# Substitutions in a minibinder against a DUF3775 domain-containing protein

The target is a DUF3775 domain-containing protein from Alphaproteobacteria.

Target sequence: MLEISARKIAQVAMMGRELNRAEAELRAFIERMGEDEQAELVAVMWIGRESFFAEDLVEAIATAKAEASTPCADYLIGTPHLSDHLENGLDALGISAEDVENDLM

Starting binder sequence: SRERTEEMIEEVEELAEKNPSADKGLDRAYLIGKLGRYEEALEILESLGPYPESLEPQIRHVRRRIERRRAAS

A model of the two together, with the target as the first chain:
């Protein structure tokens, strides 16, 4: 189970599609997250780009925590196709757009 | 789609020219493999530069995916 909410992941994906306008906002949003949430965000991205299977979520999170060379915000902002990967990662984990939208009812 | 995958390859190649990294090379290899260019994708994986240990499991996973696709083709 993720500590980071699906809403937060979706917000990162939304800002990532508008980086030429939203980079500073996205950086601040990621930097406000706890280290566990940041690792989970990176793991979701990796699952979406198919560098990990969804069933290996725990390993992906552990791998993201072991990554020490680059701050999470810098890494994700510099990641090509960040938003596509996050959306695909949510799908692979069974977190549909309907689940996110239901929170807005 | 094949067209979107080709666009993604061009985008990652442009970013890699500015700021090369093994992480981008991994993404590129995966995308090229999706187009059915298996030997090219595997060659990219074998020629990645220096990378952090955290990338090693991901490289193995992507190589396995490419090899399985080639075997099934």
């Amino acid at each position: 189970m993720l500590e980071i909410s699906a809403r937060k992941i979706a917000q990162v994906a939304m800002m990532g599609r508008e980086l030429n306008r939203a980079e500073a906002e996205l950086r601040a949003f990621i930097e406000r997250m706890g280290e566990d949430e940041q690792a989970e965000l990176v793991a979701v991205m990796w699952i979406g780009r198919e560098s990990f299977f969804a069933e290996d979520l725990v390993e992906a999170i552990a791998t993201a925590k072991a990554e020490a060379s680059t701050p999470c915000a810098d890494y994700l902002i510099g990641t090509p196709h960040l938003s596509d990967h996050l959306e695909n990662g949510l799908d692979a984990l069974g977190i549909s757009a309907e689940d996110v939208e239901n929170d807005l009812m | 789609s094949r067209e979107r995958t080709e666009e993604m390859i061009e985008e990652v190649e442009e970013l890699a020219e500015k700021n090369p990294s093994a992480d981008k090379g991994l993404d590129r290899a995966y995308l090229i493999g999706k187009l059915g260019r298996y030997e090219e994708a595997l060659e990219i994986l074998e020629s990645l530069g220096p990378y952090p240990e955290s990338l090693e499991p991901q490289i193995r996973h992507v190589r396995r995916r490419i090899e399985r696709r080639r075997a099934a083709s």

Every structure here, and every gain, loss or tie, is computed rather than measured.

## 1. E11Y

Is the E11Y variant predicted to be a poorer binder than the starting design? Yes, poorer. In binder helix 1, E11 rests against target H81 and hydrogen-bonds to it. With tyrosine, the binder has no reliable placement, so contacts cannot explain the decline. The start remains the running best.

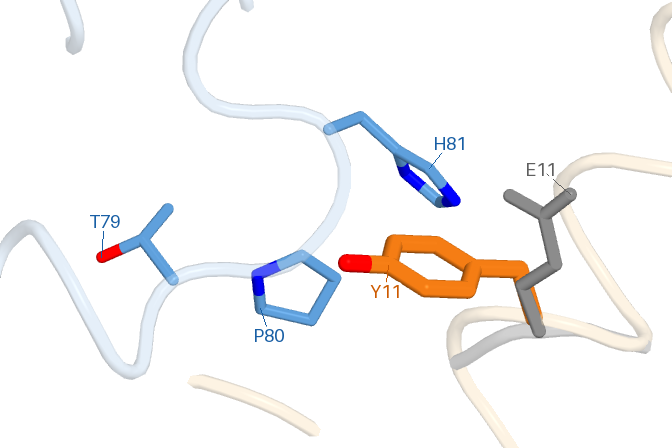
E11Y laid onto the earlier pose near target P80 and H81, with the old side chain gray, the new one orange and target residues blue. Only one of the repeated predictions is pictured each time, with dashes for its possible hydrogen bonds; only those that persist from model to model count as bonds in the text.

## 2. Q58W

Could you say whether Q58W is favourable for binding? It is predicted to be unfavourable. From binder helix 4, Q58 fits against target W46, S51 and F52 and hydrogen-bonds to R49 and S51. The variant's pose is uncertain, but tryptophan probably cannot reproduce the slim amide's bonds in that space.

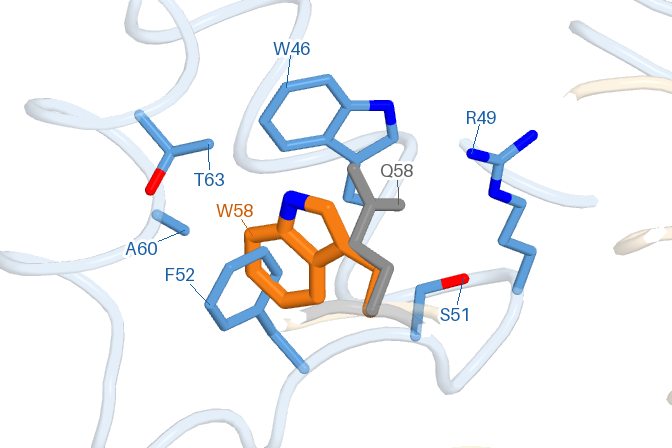
Q58W laid onto the earlier pose among target W46, R49, S51 and F52.

## 3. D23E

What does D23E do to predicted affinity? It lowers it. D23, in binder helix 2, forms a salt bridge with target R49 and both touches and hydrogen-bonds to Y75. Glutamate keeps the charge yet yields no dependable pose, suggesting that its extra carbon misplaces the carboxylate.

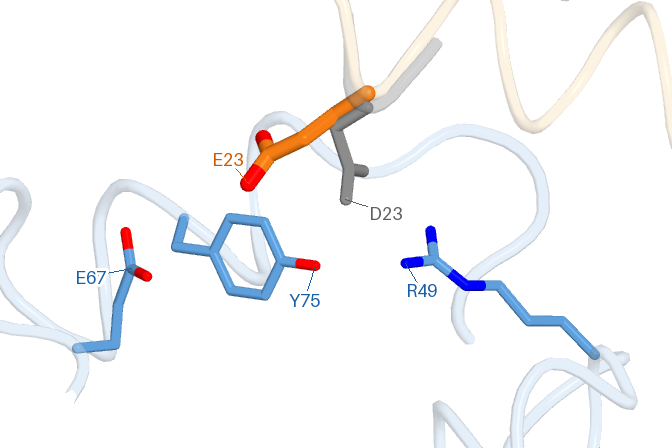
D23E laid onto the earlier pose beside target R49 and Y75.

## 4. L15Y

Is the L15Y variant expected to bind more poorly than the running best? Yes, more poorly. L15 in binder helix 1 makes a nonpolar contact with P80 in a target loop. Tyrosine may be too bulky there, although the variant gives no trustworthy pose to inspect.

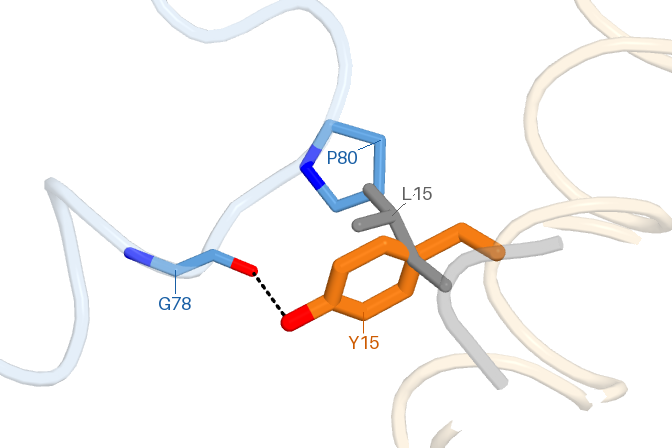
L15Y near target G78 and P80.

## 5. Q58F

Would you call Q58F a favourable substitution? No, the prediction is unfavourable, and the binder's placement is uncertain. Phenylalanine has no polar group to replace glutamine's hydrogen bonds to target R49 and S51. As with tryptophan, having target W46 and F52 nearby seems insufficient to make an aromatic ring worthwhile.

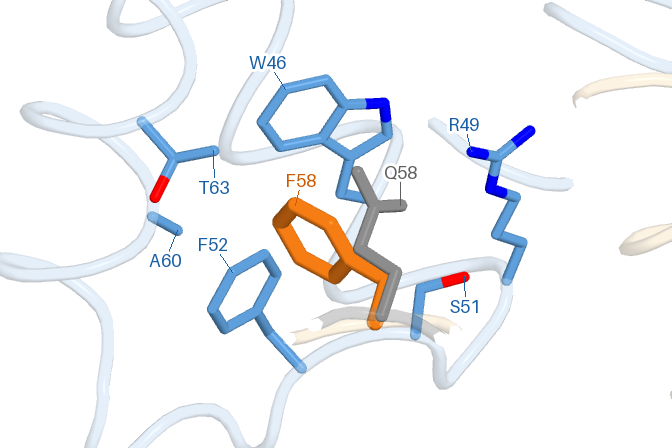
Q58F laid onto the earlier pose among target W46, R49, S51 and F52.

## 6. S54F

How does S54F affect modelled affinity? It raises it greatly. Serine in binder helix 4 contacts only target E67, with a hydrogen bond. Phenylalanine gives up that bond but lies against target W46, E67 and Y75, probably covering an aromatic patch that serine cannot reach. Elsewhere, binder V62 meets target S51, while binder R65 leaves target F53. This variant becomes the running best.

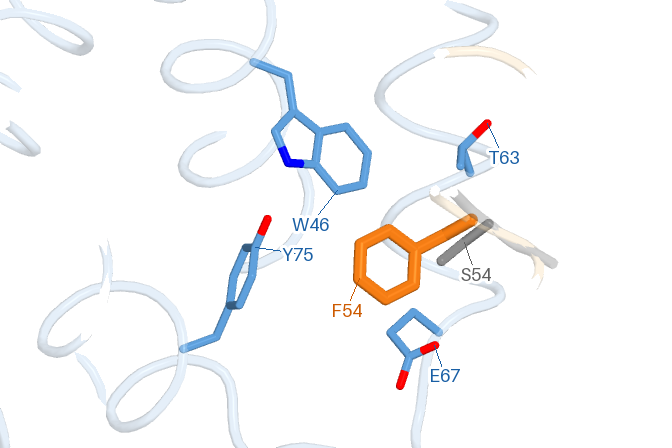
S54F among target W46, E67 and Y75.

## 7. V12Y

Is the V12Y variant a poorer binder in the prediction? Yes, far poorer. V12 in binder helix 1 sits against target P80, and with tyrosine no convincing pose emerges. As at binder position 15, a smaller aliphatic side chain appears to suit this proline better.

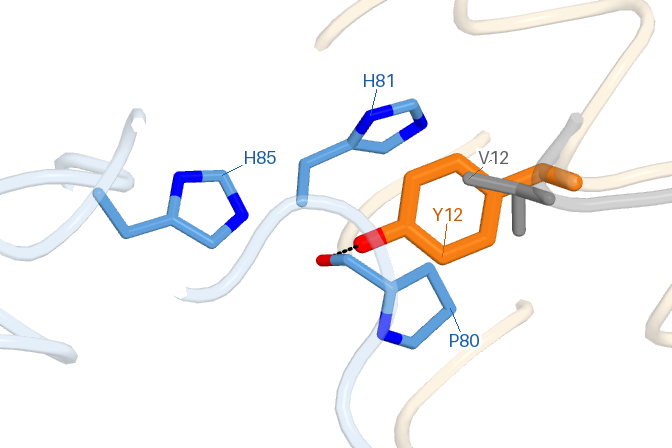
V12Y near target P80, H81 and H85.

## 8. F54P

Could you say whether F54P favours binding? It is predicted to be strongly unfavourable. Proline touches only target A66, abandoning phenylalanine's contacts with W46, E67 and Y75. Binder H61 also loses its hydrogen bond to the backbone of target E50. New contacts from binder D27 and R65 apparently cannot compensate.

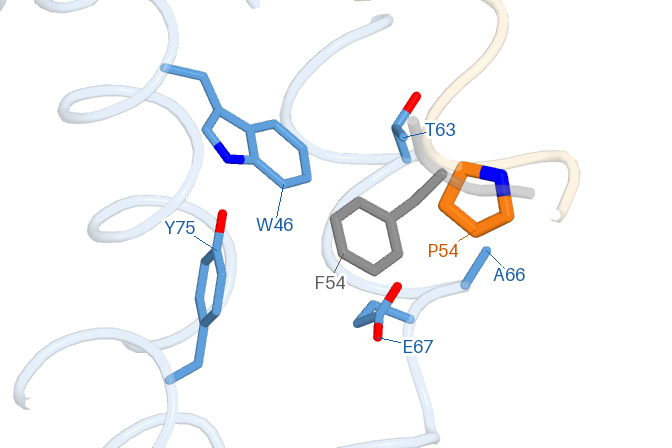
F54P with target W46, A66, E67 and Y75.

## 9. F54M

What does F54M do to computed affinity? It lowers it sharply. The ring's contacts with target W46, E67 and Y75 give way to an uncertain pose. Methionine is hydrophobic too, so the patch may need a broad, flat surface that a flexible chain cannot supply.

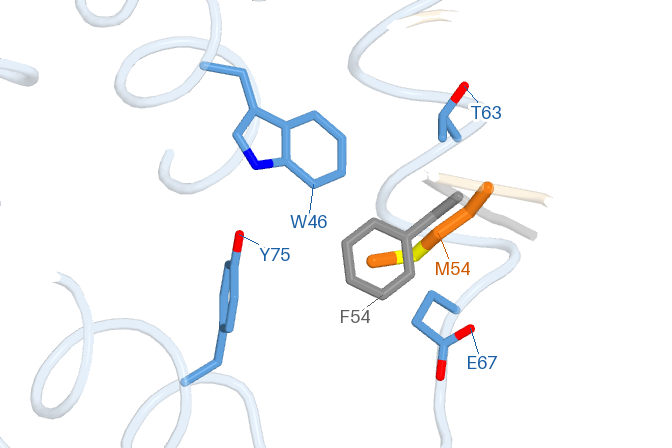
F54M near target W46, E67 and Y75.

## 10. Y30N

Is the Y30N variant predicted to be a poorer binder than the running best? No, a better one. Y30 in binder helix 2 leans on target E50 and hydrogen-bonds to it. Asparagine instead bonds to the backbone of target R49, and binder K34 gains a salt bridge with target E50, perhaps because removing the ring makes room. Binder E11 stops packing against target H81 but retains its hydrogen bond. Y30N is carried forward with S54F.

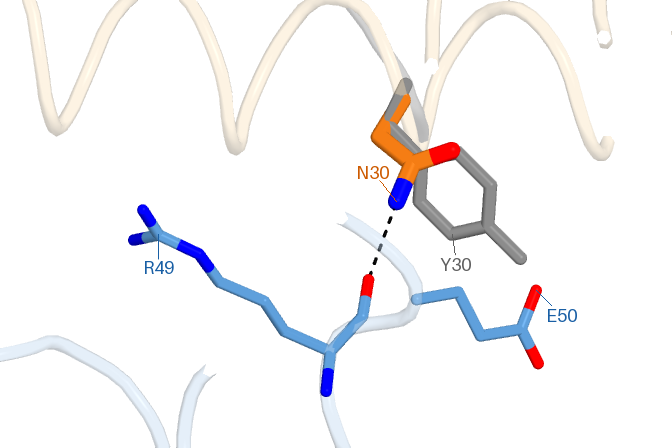
Y30N beside target R49 and E50.

## 11. D23Q

Is D23Q a favourable change for binding? No, it is computed to be very unfavourable. Neutral glutamine keeps the hydrogen bond to target Y75 but loses the packing there and the salt bridge to R49. Binder F54 also parts from target Y75, and binder Q58 loses its bond to target S51, though binder R69 gains a salt bridge with target E50. Together with D23E, this suggests that both charge and length matter.

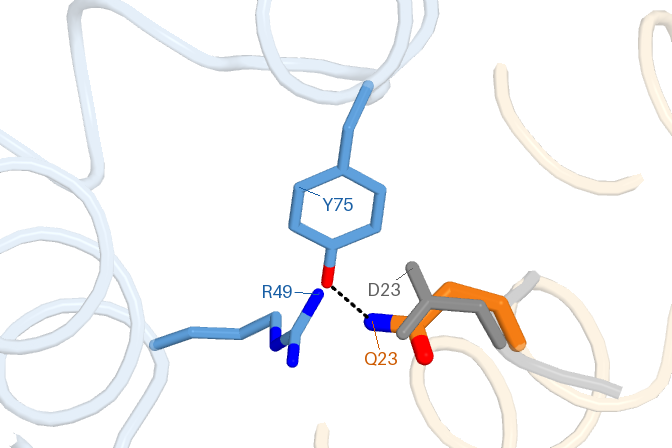
D23Q beside target R49 and Y75.

## 12. F54I

What happens to predicted affinity with F54I? It falls steeply. Isoleucine still touches target E67 but misses W46 and Y75. Of the residues tried here, only phenylalanine is seen to reach both aromatic partners, which plausibly explains its advantage.

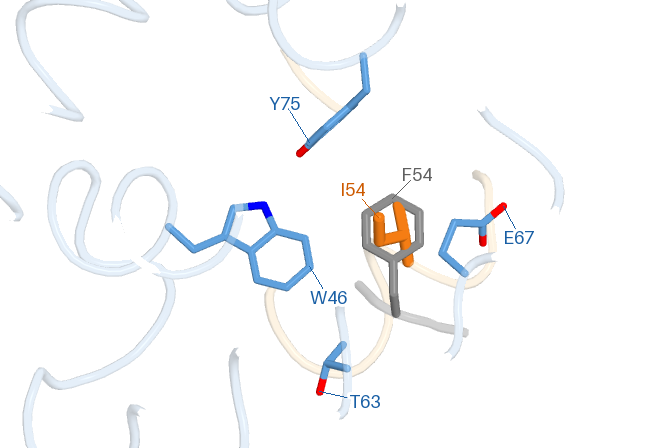
F54I with target W46, E67 and Y75.

## 13. D27P

Should we expect the D27P variant to be a poorer binder? Yes, it is predicted to be much poorer, with no reliable pose. Binder D27 only grazes target R49, P80, H81 and H85, but it lies within helix 2. Proline lacks a backbone amide hydrogen and may distort the helix that carries binder D23 and N30.

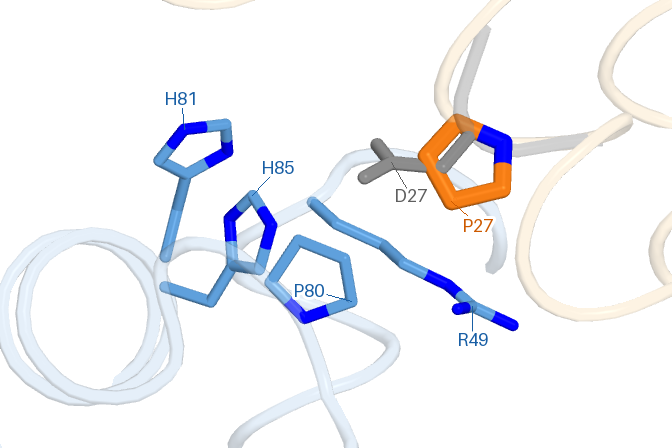
D27P laid onto the earlier pose near target R49, P80, H81 and H85.

## 14. E11Y

Could you say whether E11Y is favourable on the current running best? Yes, predicted binding improves. Glutamate's hydrogen bond to target H81 is exchanged for a ring resting on both P80 and H81, while binder K24 loses contact with target P80. The same substitution does harm in the starting design, so its value depends on the background. With S54F and Y30N present, E11 has no packing left to lose, which may matter, though neither substitution's part in the reversal is isolated. E11Y joins the running best.

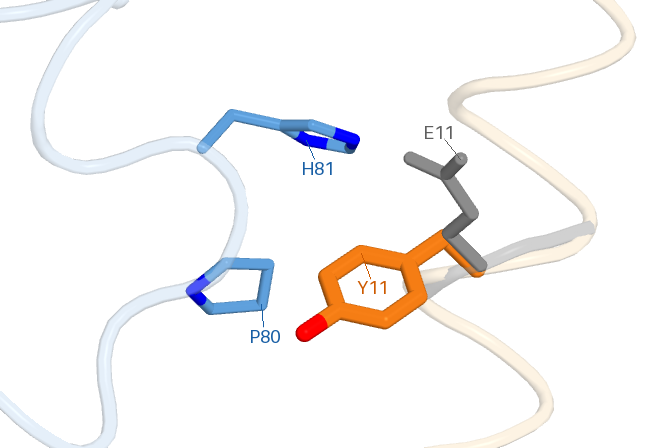
E11Y beside target P80 and H81.

## 15. R60K

What does R60K do to modelled affinity? It leaves it about the same. Neither side chain makes a lasting target contact from this position in binder helix 4, and both are positive. Binder K24 regains contact with target P80 without evident benefit, and the running best keeps R60.

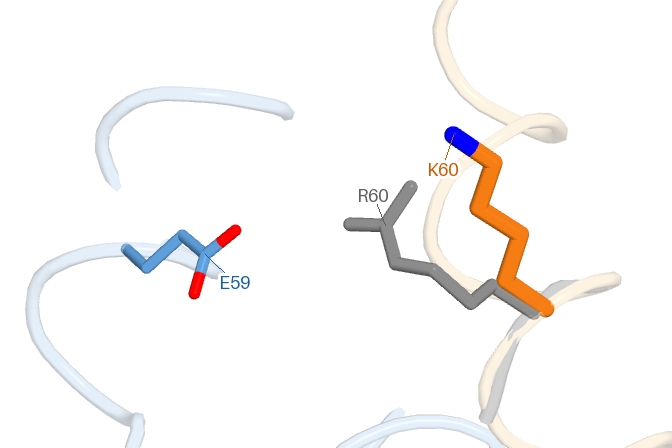
R60K with target E59.

## 16. M8R

Is the M8R variant predicted to bind more poorly than the running best? Yes, far more poorly. M8 in binder helix 1 rests on target H81. Arginine keeps that contact and adds a backbone hydrogen bond with H81 and a hydrogen bond to target H85. Binder K24 and D27 gain contacts too, but binder V12 loses target P80 and binder P57 loses target F52. The added polar bonds may not repay that lost nonpolar packing.

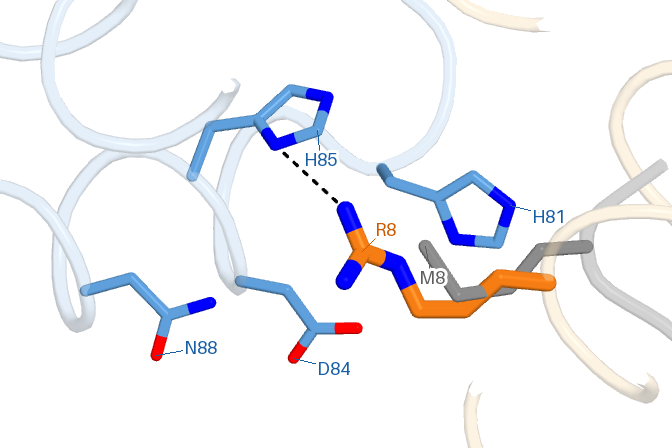
M8R near target H81, D84 and H85.

## The overall best design

The best variant is E11Y+Y30N+S54F, predicted to bind far better than the start and with a confidently modelled interface.

Final binder sequence: SRERTEEMIEYVEELAEKNPSADKGLDRANLIGKLGRYEEALEILESLGPYPEFLEPQIRHVRRRIERRRAAS

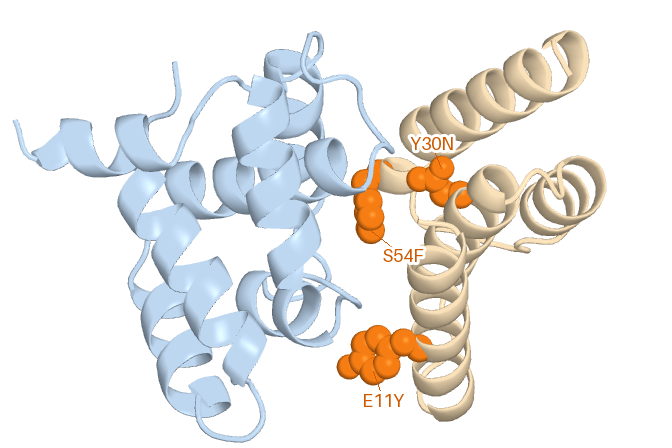
The final complex, with the target pale blue, the binder pale orange and the side chains of E11Y+Y30N+S54F as orange spheres.

On binder helix 4, the predictions favour phenylalanine at 54 to span target W46, E67 and Y75, and glutamine at 58 to hydrogen-bond with target R49 and S51. Binder H61 and R65 also hold the target loop around E50, though no variant tests them.

On helix 2, they favour a short acid at 23 for target R49 and Y75, and a small amide at 30, with binder K34 pairing with target E50. On helix 1, they favour M8, V12 and L15 against target P80 and H81, joined by tyrosine at 11 once F54 and N30 are present.

They disfavour aromatic rings at binder positions 12, 15 and 58, non-aromatic replacements at 54, longer side chains at 23, proline at 27 and arginine at 8.